# Antibody Fv edits against a carboxypeptidase regulatory-like domain-containing protein

The target was the carboxypeptidase regulatory-like domain-containing protein from Planctomycetes bacterium Pan216.

Target sequence: MNGRGSLNVNATRWLLVGIVCFAGCSAENGPARSRVVGRVNVDGHPLPSGMIRLTPIEGTRGPTAGASIAEGMFVVRQDRGPVRGKHRVEIRAYRQTGRKVAEPGLGEGVLVDETEQYLPAHYNDESTLVLDVRERSQTFDVDLTLEPSAP

Starting Fv, numbered sequentially along the heavy (H:) and light (L:) chains: VH: EVQLVESGGGLVQPGGSLRLSCAASGFTTNYVAIHWVRQAPGKGLEWVASINSWAGWTSYADSVKGRFTISADTSKNTAYLQMNSLRAEDTAVYYCARQRPSPYHDPHNVFAFEYWGQGTLVTVSS VL: DIQMTQSPSSLSASVGDRVTITCRASQSISSSLAWYQQKPGKAPKLLIYSTPYLQSGVPSRFSGSRSGTDFTLTISSLQPEDFATYYCQQFDLEFQTFTFGQGTKVEIK

Predicted structure:
Amino acid sequence: MNGRGSLNVNATRWLLVGIVCFAGCSAENGPARSRVVGRVNVDGHPLPSGMIRLTPIEGTRGPTAGASIAEGMFVVRQDRGPVRGKHRVEIRAYRQTGRKVAEPGLGEGVLVDETEQYLPAHYNDESTLVLDVRERSQTFDVDLTLEPSAP
Amino acid sequence: EVQLVESGGGLVQPGGSLRLSCAASGFTTNYVAIHWVRQAPGKGLEWVASINSWAGWTSYADSVKGRFTISADTSKNTAYLQMNSLRAEDTAVYYCARQRPSPYHDPHNVFAFEYWGQGTLVTVSS
Amino acid sequence: DIQMTQSPSSLSASVGDRVTITCRASQSISSSLAWYQQKPGKAPKLLIYSTPYLQSGVPSRFSGSRSGTDFTLTISSLQPEDFATYYCQQFDLEFQTFTFGQGTKVEIK
Repeated sequence: MNGRGSLNVNATRWLLVGIVCFAGCSAENGPARSRVVGRVNVDGHPLPSGMIRLTPIEGTRGPTAGASIAEGMFVVRQDRGPVRGKHRVEIRAYRQTGRKVAEPGLGEGVLVDETEQYLPAHYNDESTLVLDVRERSQTFDVDLTLEPSAP
Repeated sequence: EVQLVESGGGLVQPGGSLRLSCAASGFTTNYVAIHWVRQAPGKGLEWVASINSWAGWTSYADSVKGRFTISADTSKNTAYLQMNSLRAEDTAVYYCARQRPSPYHDPHNVFAFEYWGQGTLVTVSS
Repeated sequence: DIQMTQSPSSLSASVGDRVTITCRASQSISSSLAWYQQKPGKAPKLLIYSTPYLQSGVPSRFSGSRSGTDFTLTISSLQPEDFATYYCQQFDLEFQTFTFGQGTKVEIK
């Protein structure tokens, strides 16, 4: 945890001591990170398989964090989790379409299984979902809907 | 056809370094994770490392954590395994593999490795 | 940490026999468990991508099942080409790590 001097750790080169400060001091370098656990449903059912990405926004400075989603659940572990602050949330899931398509570089007439990202763009490329990470362990649950067929 | 081609294996002394490459072809998307799996002579399969470039995460087996670094250059559709501080027990054939996507009609959790390369041999010996 | 205990480590069987191989997880895992076949000098081949779902092109004599933390691969009628080593593999959602069983070598008698 480092909020630009929010800790009364000597700003000089001898963090010798403040760091040892108290039982449980663990992070010597870098900002504190959070664990994020959650559920993702699509049309009322757990998302079977997917990925979630948390990207810092609005002045939050830190790394991108993410995890795989399985049976609607995901766990972003604390040791690689987001820093405190606002993050844009993107969710992606891929499946085979059941169709075959031509594959460049494999020769004429060669077909392979087509795959698609099937979640609507407003949950990924155009996402406006935000998670404001405030706690050391944080929950994020979301219910997604697939777009209806065009009229 | 999807193909994965490993390269960069060879003989190296203990404490040395090697960088393996996994060149993928057949699909031009980066939507699936890439994995390294190794097999010591006469032994079973051991998962080593994984990367999902889009999600911004990597994971490592405890046996290699701190010594190996997985990375990817999605513009070249290639993953890399930087292996440092090599030990005799790192001697193995190293495979790269690509994760299978879910099927359309019955999407289920799929964390299986559908496509594998032919492997590249790393020998760590003085 | 999730551990996968695969049994038996080896077996001998005749063509036509029913063969079963078991993987036990040390704790409850997600539903996804995969099975692979590996022949000497070759890369592994995916058989079952998530129990019980069979990979495309795999013969129907192969099947997978689950009972709690026990997962079973069955070959209903062993063929000469089924001589190989078989591995199970799981994914740990919390740590985003993968674990293989230690393998089962099937020898045709």

All structures and binding changes described here were computed, not measured.

## H:N109H

H:N109H left predicted affinity about the same as in the starting design, which served as the reference. In CDR-H3, the asparagine had rested against target A70 and E71, hydrogen bonding to both the side chain and backbone of E71. Histidine gave up the backbone bond but reached target S49, while H:Y104 lost its hold on target R95 and its bond to Q96. The edit was not kept.

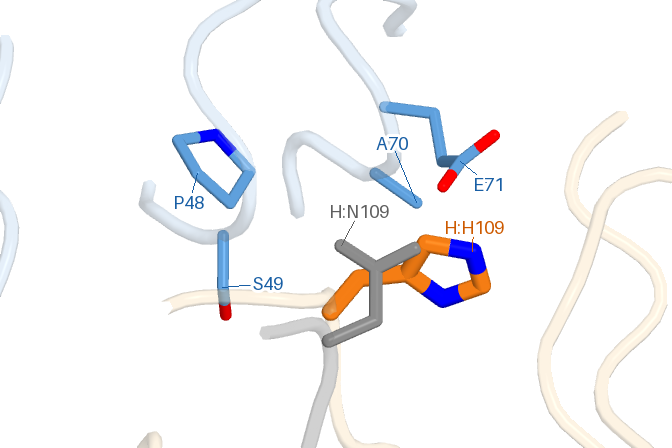
H:N109H is shown near target S49, A70 and E71, with the old side chain gray, the new one orange and target residues blue. These views use one predicted model apiece and draw its polar contacts as dashes; only those that persist from model to model count as bonds in the text.

## L:S31V

With L:S31V, predicted affinity was essentially unchanged, and the reference stood. Valine has no hydroxyl, and the hydrogen bonds from this CDR-L1 position to target E71 gave way to a glancing contact with target A70. The pose also shifted. Those bonds to E71 therefore appeared dispensable.

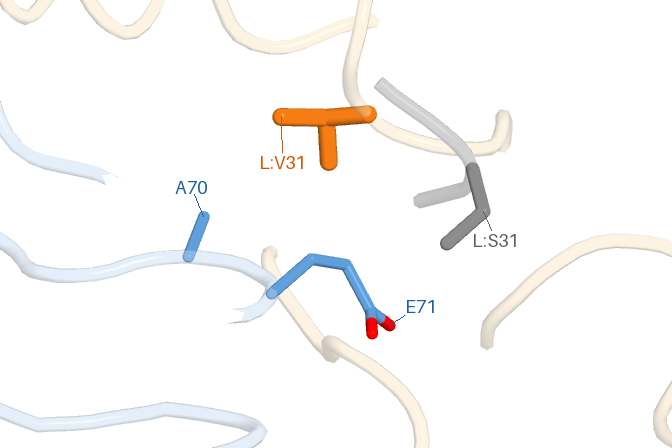
L:S31V is shown beside target A70 and E71.

## H:P101I

Predicted affinity was much higher with H:P101I, and this variant became the reference. The CDR-H3 proline had leaned on target T115, whereas isoleucine lay against target R95 and Q96. Its branched hydrocarbon side chain probably fitted the nonpolar parts of that strand better, and removing proline may have let the loop resettle. Nearby, H:V110 picked up target S49, while H:Y104 and H:N109 shed some contacts.

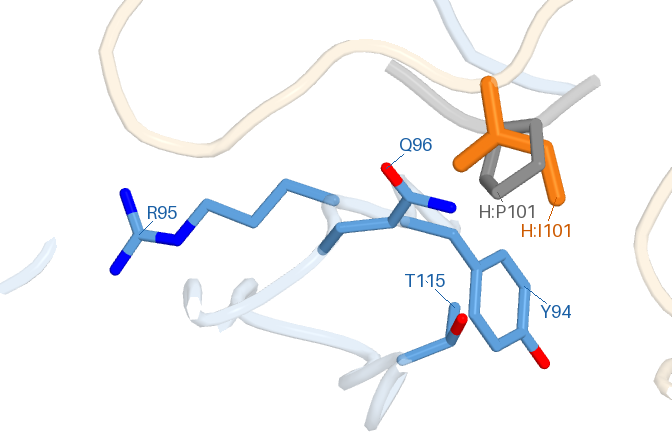
H:P101I is shown with target Y94, R95, Q96 and T115.

## H:Y104N

H:Y104N made no appreciable difference to predicted affinity and was not carried forward. Like tyrosine, asparagine at this CDR-H3 position touched target R95 and T97 and formed a main-chain hydrogen bond with target Q96. The aromatic ring seemed unnecessary for these interactions.

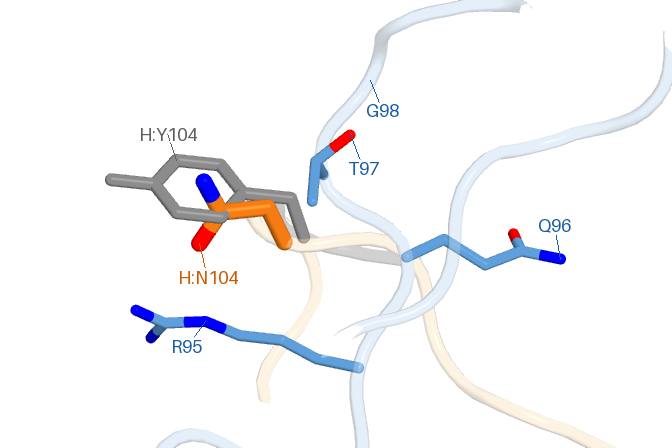
H:Y104N is shown along target R95, Q96, T97 and G98.

## H:S102K

H:S102K lowered predicted affinity, so serine stayed. The main-chain bond from this CDR-H3 residue to target Q96 survived, and lysine added contacts with target P48 and R95. Placing a long, positively charged side chain beside an arginine may have cost more than the extra packing returned.

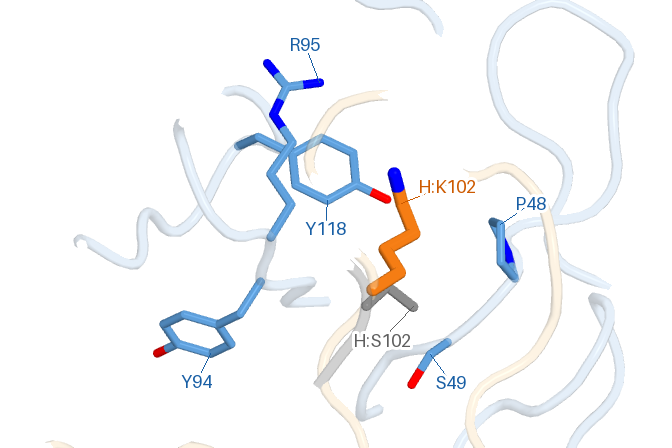
H:S102K is shown among target P48, S49, Y94 and R95.

## H:Y31D

Predicted affinity held steady with H:Y31D, which was not adopted. The CDR-H1 tyrosine had contacted target Y94 and T115. Aspartate lost T115 but stayed against Y94 and hydrogen bonded to it, and H:I101 also reached Y94. These gains may have offset the loss of the ring.

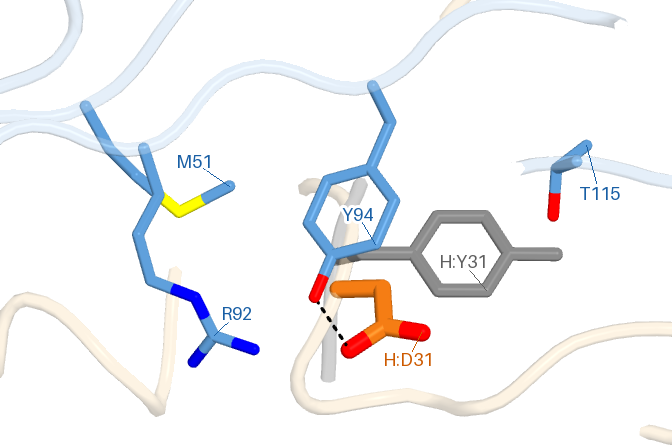
H:Y31D is shown with target M51, R92, Y94 and T115.

## H:G26R + H:P107W

The H:G26R + H:P107W variant roughly matched the reference in predicted affinity, and neither edit was kept. In CDR-H1, glycine had only grazed target V112, and arginine merely brushed target E103. In CDR-H3, tryptophan sat against target P48 as proline had. Neither larger side chain found a substantial new partner, although H:I101 gained target Y94 and H:N109 gained packing against target E71.

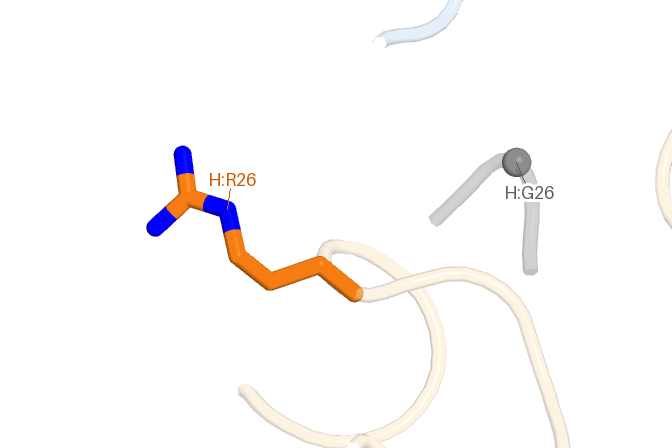
H:G26R is shown with the old binder superimposed on the new pose.

## L:Q96R

Predicted affinity was lower with L:Q96R, and glutamine was retained. In CDR-L3, it had hydrogen bonded to the backbone of target S68. Arginine bonded to the backbone of target G66 instead, while L:E94 gained contact with target V75. Glutamine's length and neutral amide may suit this strand better than a longer, charged group.

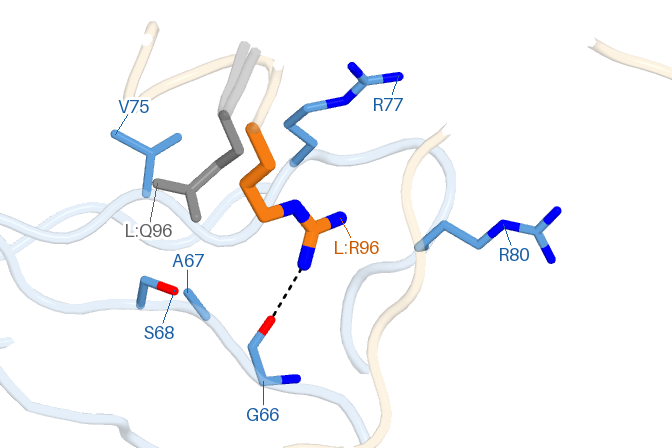
L:Q96R is shown near target G66, A67, S68, R77 and R80.

## H:P107V + L:Q96T

Together, H:P107V + L:Q96T gave lower predicted affinity, leaving the reference unchanged. Valine preserved the CDR-H3 contact with target P48, but the short threonine lost the bond to target S68 and found no consistent partner. New packing by H:N109 on target E71 and L:L93 on target A70 did not compensate. Both replacements of L:Q96 thus lost the S68 bond, a plausible shared cause, although an effect of H:P107V could not be excluded.

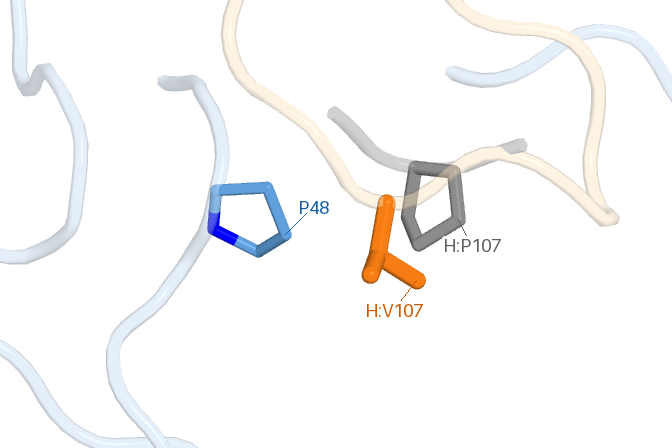
H:P107V is shown next to target P48.

## L:F91D

L:F91D sharply lowered predicted affinity and was discarded. The CDR-L3 phenylalanine had covered target A70. The variant yielded no reliable pose, so its contacts could not be read. Replacing an aromatic ring with a small charged group beside a nonpolar residue probably removed useful packing, and may also have disturbed the binder's own loops.

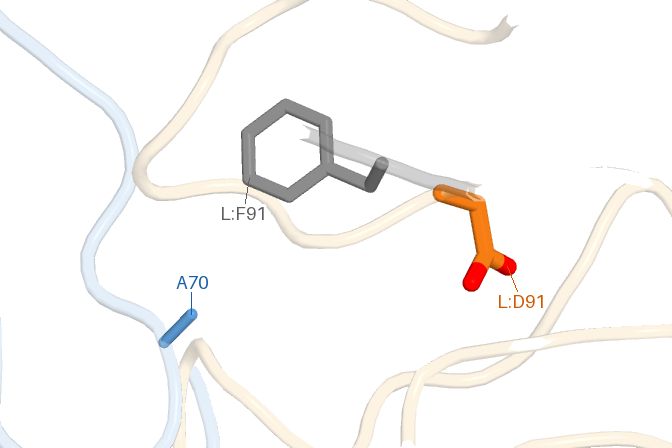
L:F91D is shown near target A70, with the variant overlaid on the reference pose.

## H:Y31N + L:L93Y

H:Y31N + L:L93Y had higher predicted affinity, and both edits joined H:P101I in the new reference. Asparagine touched and hydrogen bonded to target Y94, much as aspartate had. In CDR-L3, leucine had contacted only target M73, whereas tyrosine spread across M73, F74 and V75, a hydrophobic stretch plausibly suited to a broad ring.

Elsewhere, H:W57 gained target M51, H:F111 gained target S49 and L:F91 gained target S68, while H:W54 lost target I52 and H:V110 lost S49. Neither edit was tested alone, so the improvement belonged to the pair.

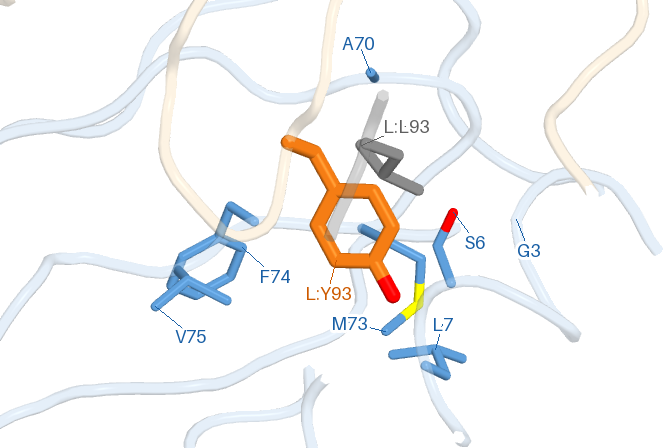
L:L93Y is shown with target A70, M73, F74 and V75.

## H:P103R

H:P103R left predicted affinity where it was and was not retained. The CDR-H3 proline had scarcely reached target Q96, whereas arginine hydrogen bonded to it. That bond may have only repaid the cost of restraining a flexible, well-hydrated side chain.

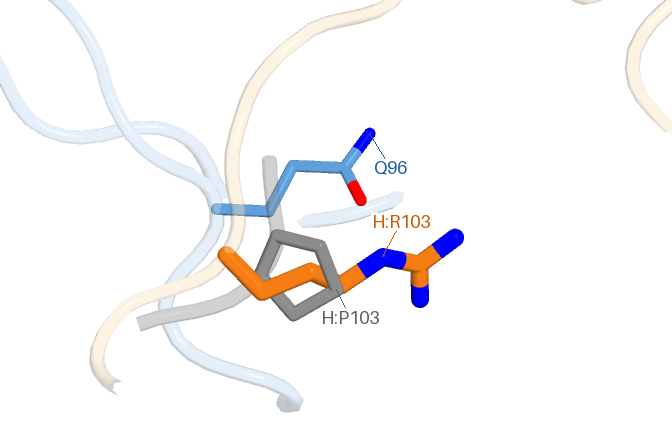
H:P103R is shown beside target Q96.

## L:E94Q

Predicted affinity was similar with L:E94Q, so the reference stood. Neutralizing this CDR-L3 glutamate removed its salt bridge to target R35, leaving faint contacts with target V75 and R77. L:F95 also lost contact with R77, and H:K65 came close to that like-charged residue. The contacts did not explain why these changes were tolerated.

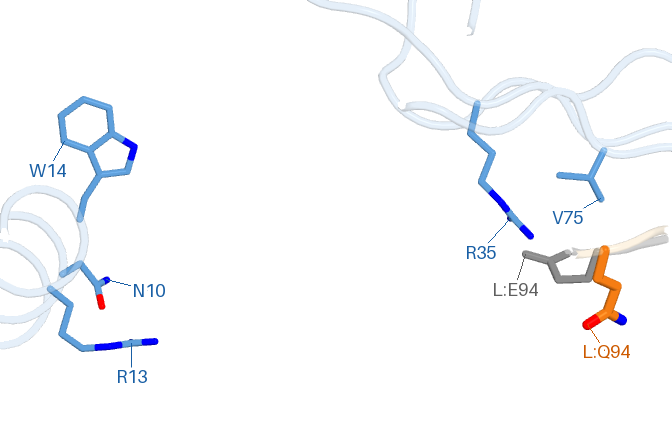
L:E94Q is shown with target R13, W14, R35 and V75.

## H:Y104K + L:F91R

For H:Y104K + L:F91R, predicted affinity was far lower, and both edits were dropped. Lysine kept the main-chain bond to target Q96 but lost T97 and brought positive charge close to target R95. Arginine only skimmed target S68 and A70, where phenylalanine had packed.

The pose shifted, separating H:W57 from target M51, H:F111 from target S49 and L:Y93 from target F74, though L:S32 gained a bond to target E71. The outcome echoed L:F91D and was consistent with that position disfavoring charge, but either edit could have contributed.

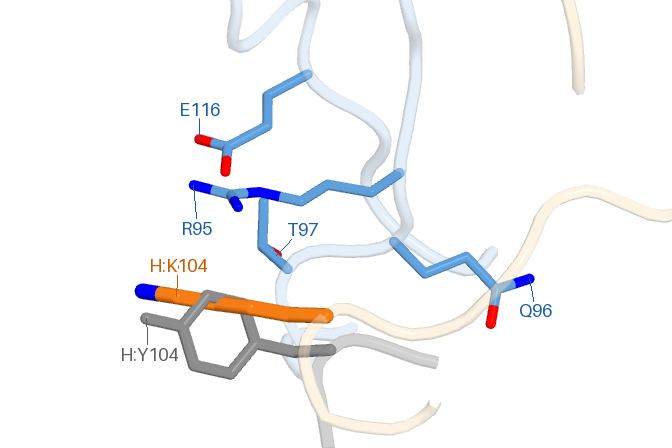
H:Y104K is shown with target R95, Q96, T97 and E116.

## H:A55E

H:A55E produced much lower predicted affinity and was rejected. The CDR-H2 alanine had sat against target M51, which H:W54 and H:W57 also contacted. The variant could not be placed on the target with confidence, so the cause remained uncertain. A larger, charged side chain probably fitted poorly within this hydrophobic cluster.

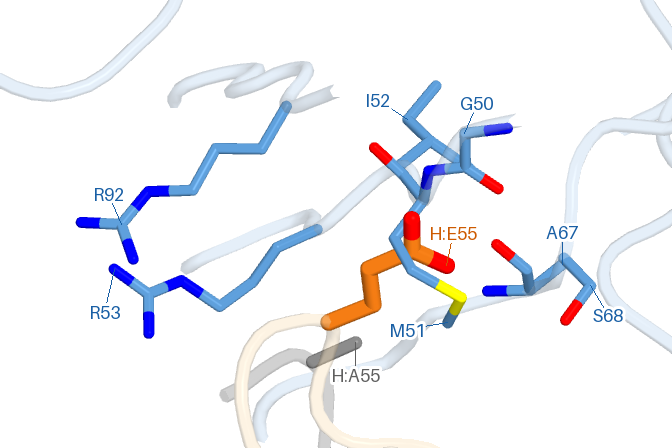
H:A55E is shown near target M51, I52, R53 and A67, with the variant overlaid on the reference pose.

## H:Y31N + H:P101I + L:L93Y

The best design overall carried H:Y31N + H:P101I + L:L93Y. Its predicted affinity was far higher than that of the starting Fv, and its interface was modelled with confidence.

Final sequence: VH: EVQLVESGGGLVQPGGSLRLSCAASGFTTNNVAIHWVRQAPGKGLEWVASINSWAGWTSYADSVKGRFTISADTSKNTAYLQMNSLRAEDTAVYYCARQRISPYHDPHNVFAFEYWGQGTLVTVSS VL: DIQMTQSPSSLSASVGDRVTITCRASQSISSSLAWYQQKPGKAPKLLIYSTPYLQSGVPSRFSGSRSGTDFTLTISSLQPEDFATYYCQQFDYEFQTFTFGQGTKVEIK

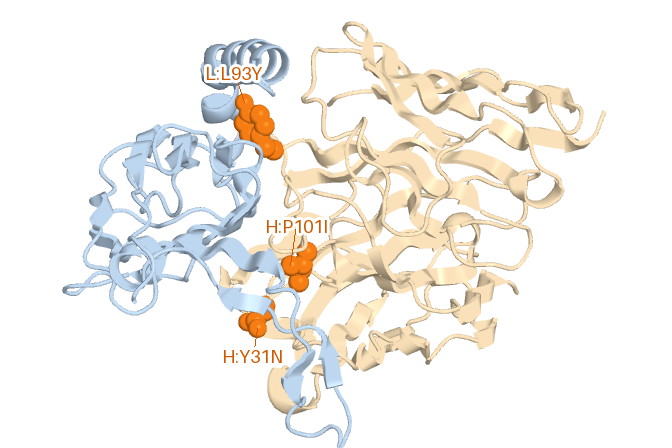
The final complex is shown with the target pale blue, the binder pale orange and the side chains that differ from the start as orange spheres.

## What the predictions favored

The predictions favored nonpolar and aromatic packing on the target's strands, supported by hydrogen bonds to their backbone. Around target M51, the design placed H:N52, H:W54, H:A55 and H:W57, with H:W54 extending to target R53 and E90 through R92. Only H:A55 was varied there, and small, nonpolar alanine was strongly preferred to glutamate.

Along target Y94 through T97, the clearest preference was for branched, hydrophobic H:I101. H:S102 and H:Y104 supplied main-chain bonds to target Q96, and H:Y104 could give up its ring. Target Y94 accepted either an aromatic or a small polar partner at H:31.

Across target S68 through V75, the favored arrangement had aromatic L:F91 and the untested H:F111 over S68 and A70, with the amide of L:Q96 reaching the S68 backbone. Tyrosine at L:93, covering target M73 through V75, was favored in combination with H:N31.

Polar contacts to target E71 and R35 seemed to matter less, and extra bulk at H:26, H:103 or H:107 brought no predicted gain. The changes to avoid were charge at L:91, glutamate at H:55, lysine at H:102 beside target R95, and replacements of L:Q96 that gave up its bond to target S68.